A phenylalanine, set on a helix between a methionine and a leucine and surrounded by charged side chains, marked the site studied here. The target was a rhodanese domain-containing protein from candidate-phyla bacteria, and the binder was a nanobody. All structures and outcomes were computed, so every statement about binding is a prediction drawn from a modeled interface.

Target sequence: MKPKDLKSKITNKEEFILLDVREREEFEPENTIPGAQNMPMGKVFLEAAKGNLPKDKKIITICKKGGRCEIVARELEKKGYDIEHLEGGIDAWKEEAS

Starting nanobody, numbered sequentially along its chain: QVQLQESGGGLVQAGSSLRLACAATGSTSGIIYRGWYRQAPGKQRGMVAIILSDSETAYADSVKGRFTISRDNAKNTVYLQMNSLKPEDTATYYCHALSLEDYGGKERLYHYWGQGTQVTVSS

A model of the two together, with the target as the first chain:
Amino acid sequence: MKPKDLKSKITNKEEFILLDVREREEFEPENTIPGAQNMPMGKVFLEAAKGNLPKDKKIITICKKGGRCEIVARELEKKGYDIEHLEGGIDAWKEEAS
Amino acid sequence: QVQLQESGGGLVQAGSSLRLACAATGSTSGIIYRGWYRQAPGKQRGMVAIILSDSETAYADSVKGRFTISRDNAKNTVYLQMNSLKPEDTATYYCHALSLEDYGGKERLYHYWGQGTQVTVSS
């Protein structure tokens, strides 16, 4: 989804899970999207294997530029998750919000 | 590139233990997790155990409490300790590595598999 679509979901108070898939060292509350939880790529795959990620809720993945989060979204989509990545990542989000 | 080599399979009686090993060679710096999968004839390959680079683990429900995944970083080797083996554990066991690799400035996800090792558990 595009940053405009994510902003609309937030404004409309839609229910979704927001995962920042960057490594722990890259993540700070000030450098992500409000409401995001940090879950690195490997941890996302591990939690999916444990059955700890819901398949009945929308999941949106974010990273800095959209690359890693796209990879995560495509892999989990193959496993039946309702999942999308944020196109252009946090950098594109910041340009839209400005 | 990553090459994976399994060892330690065999024919055992129910209740016995086995330890599988999987040595990795090549460019292993991009590996984000390693694991064991198994496949019985006519079945789909299924996850058995996963270990992250920080040593966090996950197990299939059918093996929890009986199997343990571990690693030795000095040997670049992952192990599967299989205790209290049952006939239902009979399968070809494959080691797996999931690697995030940067080629030409593009990150791509690669799945690497070993050749498989047979585990047969007789009653």

In the starting model, target F45 lay against the binder's I32 and Y33 (CDR1) and L98 and L109 (CDR3). Target L46 met CDR2 through I50, L52, E56 and A58, while binder L100 rested on target M41 and R68. Each mutant was built on the running best and compared with it.

The substitution L109->V was disfavored by the calculation. The leucine had reached target F45, I71 and E75, whereas valine, one carbon shorter, met M41 and I71. Binder I32 also lost F45, A58 lost K50 and L100 lost M41, suggesting that the longer side chain helped seat the whole interface.

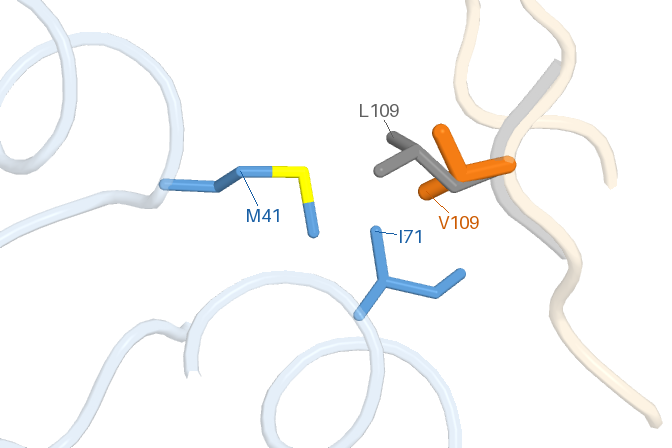
L109->V near target M41 and I71, with the old binder laid onto the new pose (old side chain gray, new one orange, target residues blue). Each close-up shows one of several predicted models, with close polar atoms joined by dashes; the text counts only contacts that most of the models share.

L52->R + L100->I brought a large predicted loss. The leucines had covered target G42 and L46, and M41 and R68, respectively, and the mutant could not be placed reliably. A positive charge near target K43 or branching close to the backbone at 100 may have been responsible.

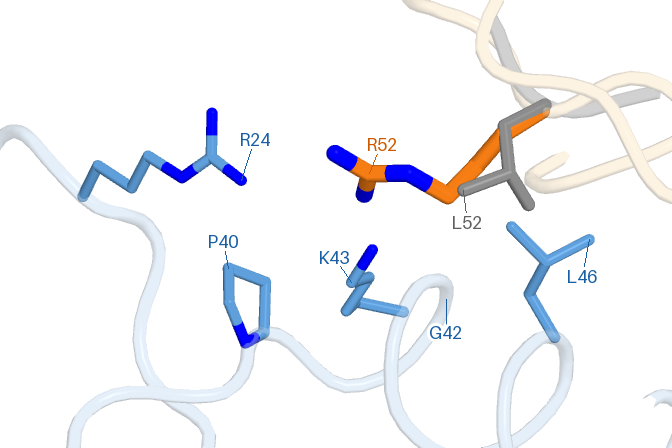
L52->R with target R24, P40, G42, K43 and L46.

E56->W + T57->Y was predicted to be strongly deleterious. Tryptophan still lay against target K43 and L46 but could not replace the glutamate's salt bridge to K43. Tyrosine, like threonine, only grazed L46 and K50. Binder I32 and A58 also came away from F45 and L46, respectively.

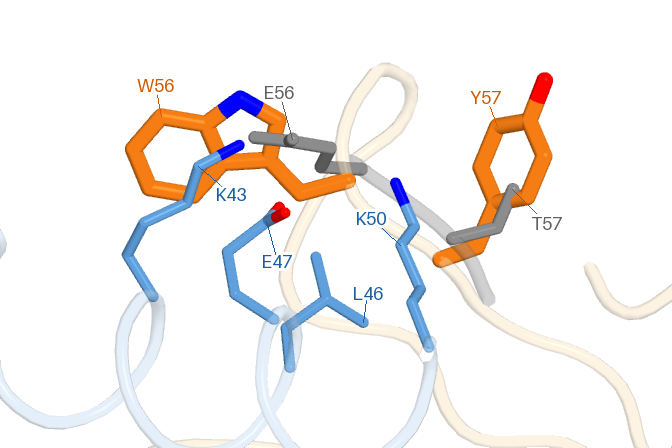
E56->W + T57->Y with target K43, L46, E47 and K50.

For L98->I + E107->G, the predicted loss was large. Binder L98 had pressed on target F45, while E107 only brushed R68 and I71. No dependable pose emerged, so an altered fit against the ring and a loosened CDR3 both remained possible causes.

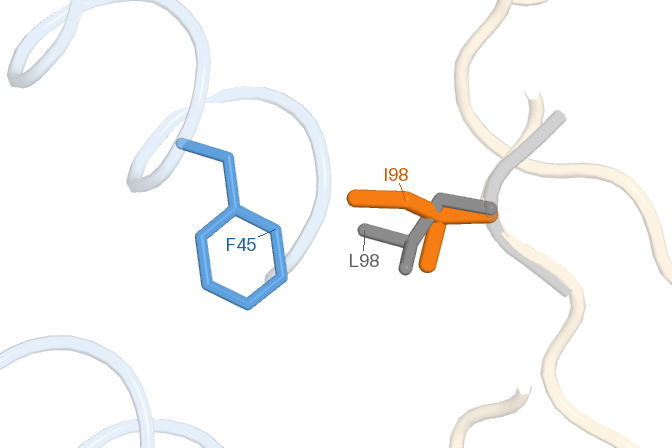
L98->I beside target F45.

The calculation strongly disfavored L52->Y + T57->I + L100->Y + R108->K. Binder T57 and R108 had been marginal contacts, but both leucines sat directly on the target, where larger rings might not fit. Without a trustworthy pose, no single substitution could be blamed.

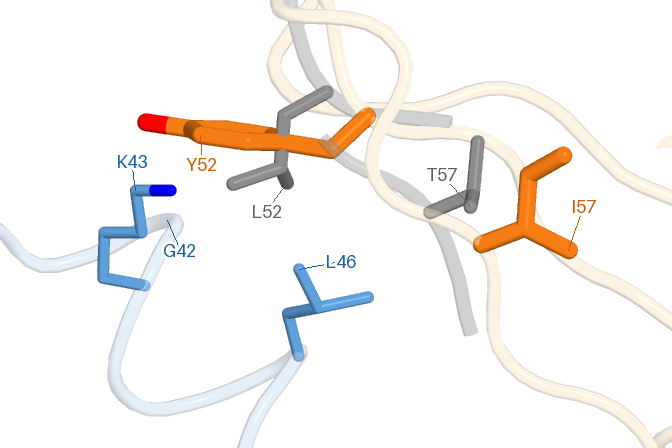
L52->Y + T57->I with target G42, K43 and L46.

Y33->M + Y110->F gave a predicted gain and became the running best. Methionine took over the tyrosine's contact with target F45, and neither residue at 110 touched the target steadily. Binder I32 lost F45 and L109 lost E75, so the contacts did not explain the gain.

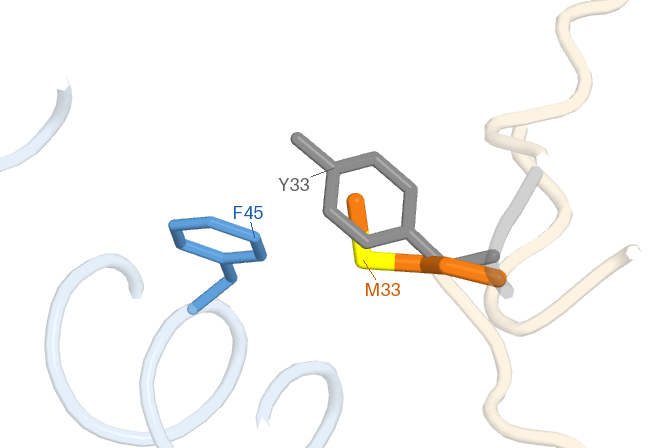
Y33->M beside target F45.

E56->Y + T57->N was predicted to be deleterious. Tyrosine lay on target K43 and L46, asparagine stayed peripheral, and binder L109 regained E75. The salt bridge to K43 was gone, however, as with tryptophan. That charge pair may have been worth more than extra packing or relief from the like charge of target E47.

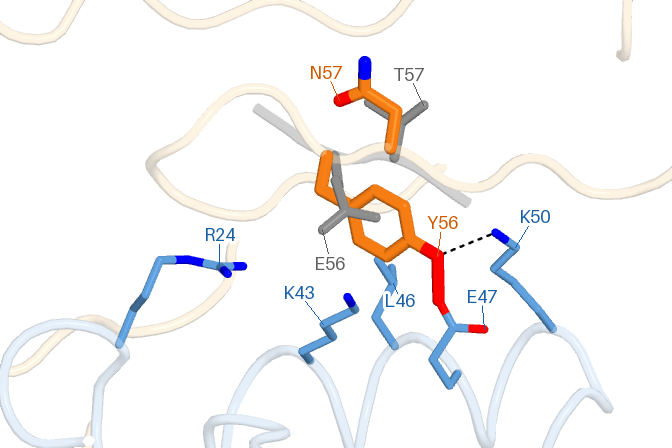
E56->Y + T57->N with target R24, K43, L46, E47 and K50.

I50->V + L52->V + D54->G + L98->V produced a predicted loss. The shorter side chains withdrew: V50 scarcely reached target L46, V52 kept G42 and L46 but lost K43, and V98 left F45. Position 54 made no steady contact either way, and binder E107 lost a salt bridge to R68. New contacts from binder I32 to F45 and M33 to G42 apparently did not offset the thinner packing.

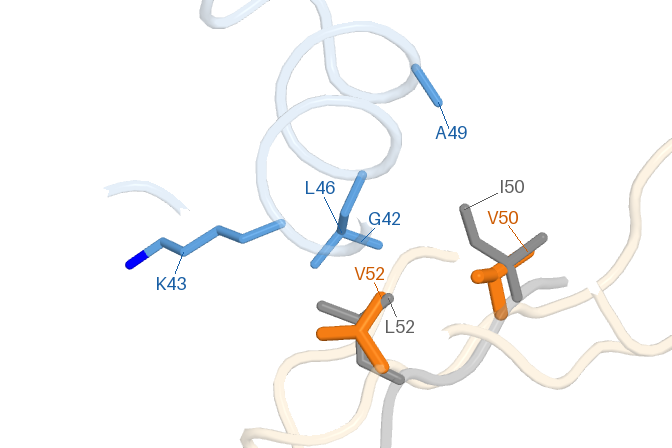
I50->V + L52->V with target G42, K43, L46 and A49.

The calculation disfavored T57->P. Threonine had only skimmed target L46 and K50, and proline skimmed K50 alone. The larger change was next door, where binder E56 lost its packing and salt bridge with K43. Proline restricts the backbone and may have turned that neighbor away.

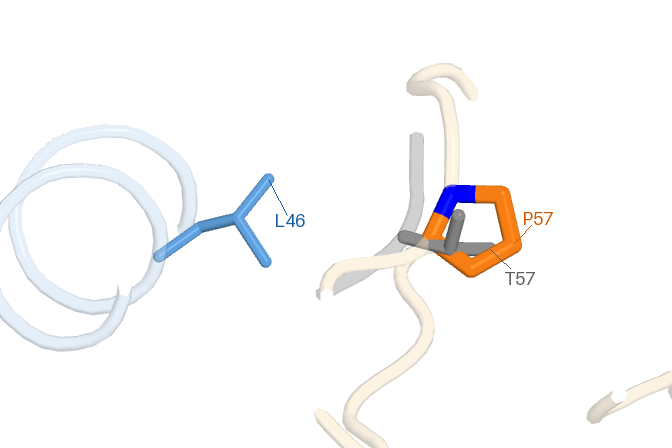
T57->P near target L46.

T57->A was predicted to be beneficial and was carried forward. Alanine touched target L46 and K50 as lightly as threonine had, but binder E56 now lay on L46 and added a salt bridge to K50. Position 57 thus seemed to act by positioning its neighbor.

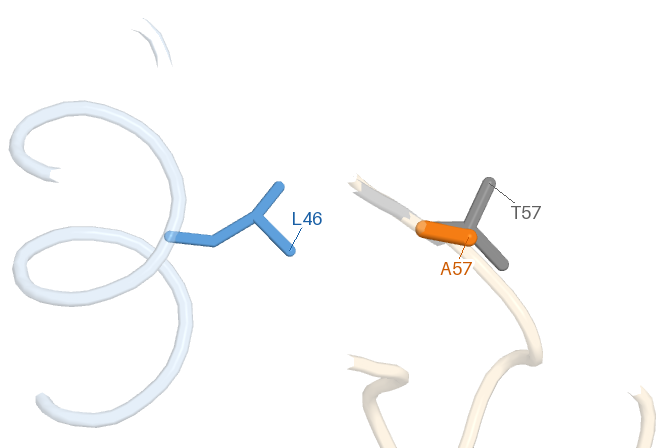
T57->A near target L46.

With L100->K + L109->V came a large predicted loss. Lysine gave up the leucine's contact with target M41 and put a positive charge beside R68, where repulsion would be expected. Valine again exchanged F45 and E75 for M41, keeping I71, a substitution already disfavored alone.

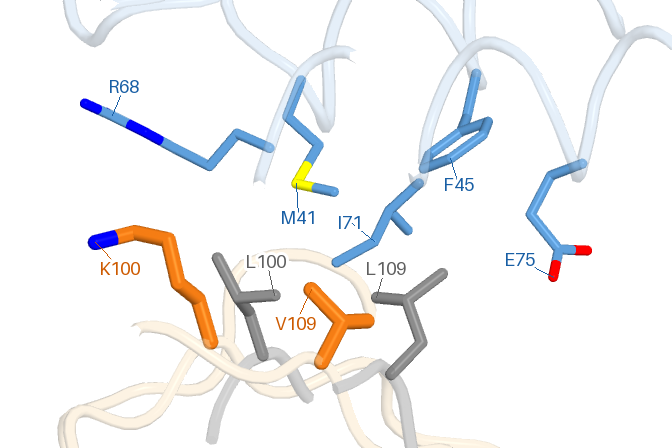
L100->K + L109->V with target M41, F45, R68, I71 and E75.

L52->V alone was predicted to be neutral and was not kept. Valine held target G42 and L46 while releasing K43. Binder E56 lost L46 and its bridge to K50, but D54 formed one to target R24, perhaps in compensation. This hinted that the earlier valine-rich mutant had suffered mainly from its other substitutions.

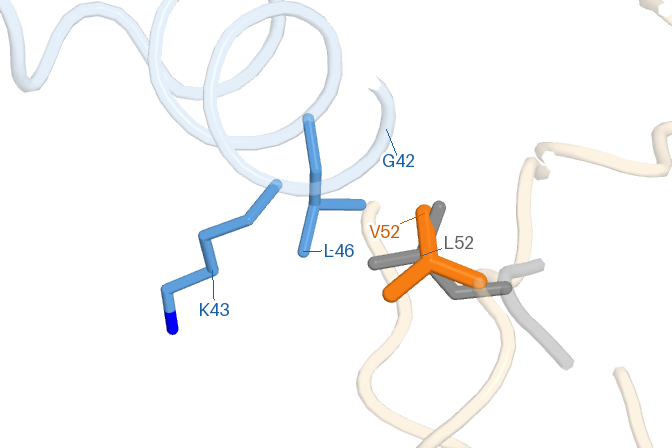
L52->V with target G42, K43 and L46.

E107->D made no appreciable difference to the prediction, so glutamate stayed. It had rested on target R68, whereas the shorter aspartate only brushed R68 and I71. That contact appeared to contribute little.

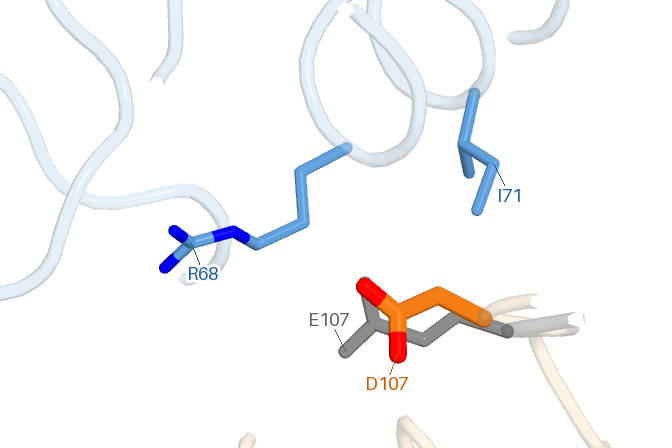
E107->D with target R68 and I71.

G30->S + M33->Y + E56->D + D102->Y was favored by the calculation and became the running best. Aspartate no longer packed against target K43 but kept the salt bridges to K43 and K50 and the contact with L46, still near E47. The restored tyrosine at 33 met F45 as methionine had, and positions 30 and 102 had no lasting target contact. Nothing isolated the source of the gain.

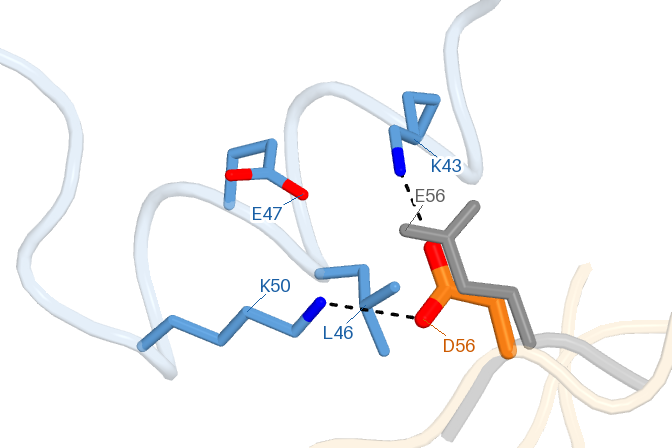
E56->D with target K43, L46, E47 and K50.

S55->G + Y102->L + Y103->D + K106->R left predicted binding about level and was set aside. None of these positions engaged the target steadily before or after, which may explain the tolerance. Binder A58 picked up target A49 without evident benefit.

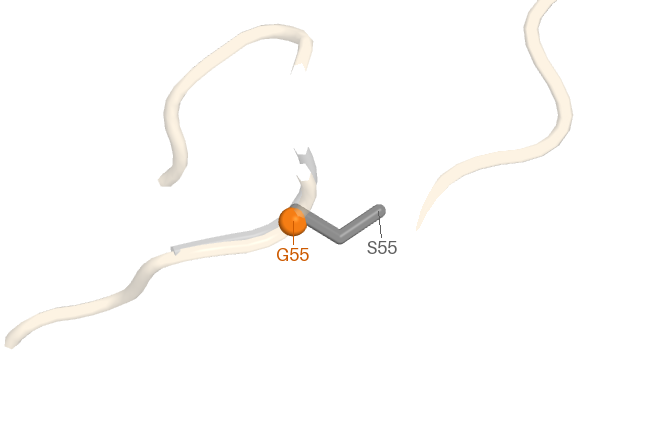
S55->G, with no target residue close enough to be drawn.

L52->T was strongly disfavored by the calculation. Threonine kept target L46 but lost G42 and K43, although binder I32 regained F45. The similarly shaped valine had been tolerated, so polarity was a likelier cause than size: a hydroxyl is costly to bury against a nonpolar surface.

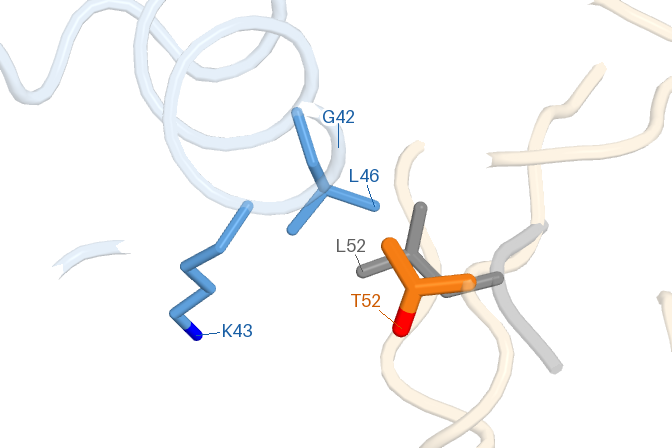
L52->T with target G42, K43 and L46.

The prediction for E107->I was neutral, and the running best stood. Isoleucine spread over target G67, R68 and I71, where glutamate had rested on R68 alone. Added packing may have balanced the lost charge, or this position may simply have mattered little.

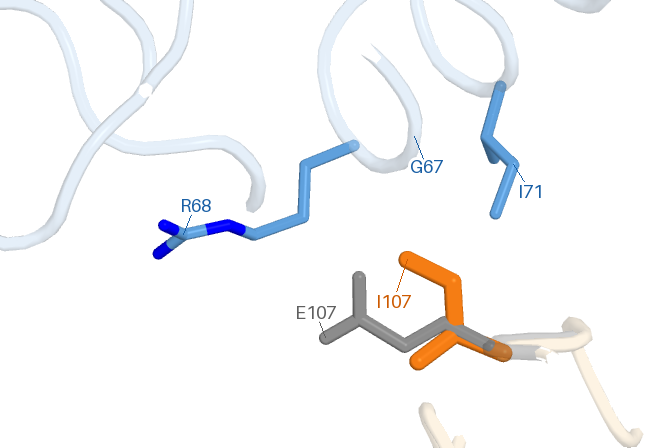
E107->I with target G67, R68 and I71.

I50->W + A58->I led to a large predicted loss. Both original binder residues had lain against target L46, with A58 also meeting K50. The mutant yielded no reliable pose, plausibly because enlarging both crowded the space around L46.

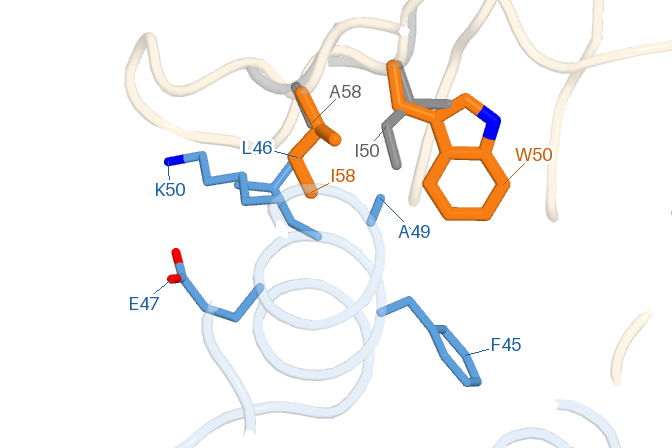
I50->W + A58->I with target F45, L46, E47, A49 and K50, the mutant laid onto the earlier design's pose.

The best design overall therefore carried G30->S + E56->D + T57->A + D102->Y + Y110->F relative to the start. It showed a large predicted gain over that design and a confidently modeled interface.

Final nanobody: QVQLQESGGGLVQAGSSLRLACAATGSTSSIIYRGWYRQAPGKQRGMVAIILSDSDAAYADSVKGRFTISRDNAKNTVYLQMNSLKPEDTATYYCHALSLEYYGGKERLFHYWGQGTQVTVSS

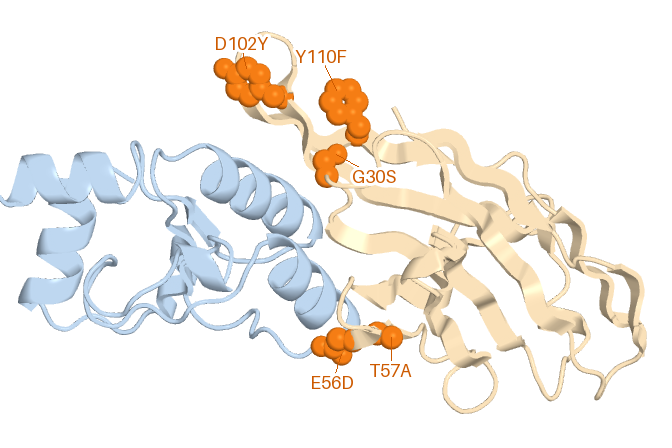
The final complex, with the target pale blue, the binder pale orange and side chains that differ from the start as orange spheres.

The predictions favored a closely fitted hydrophobic cover for target M41, F45 and L46. Binder Y33 and L98 lay on F45, with methionine also workable at 33, while I32 and L100 covered M41. Around L46, they favored I50, a small A58 and an aliphatic residue at 52, either leucine or valine. At 109, reaching target I71 and E75, leucine was preferred to valine. At the rim, the best designs paired an acidic residue at 56 with target K43 and K50, aided by alanine at 57, whereas position 107 accepted acidic or aliphatic side chains.

The calculation argued against threonine at 52, proline at 57 and valine at 109, each tested alone. Less certainly, because they came only in combinations, it also disfavored aromatic residues at 56, a positive charge at 52 or beside target R68 at 100, shorter side chains at 50 and 98, and extra bulk around target L46.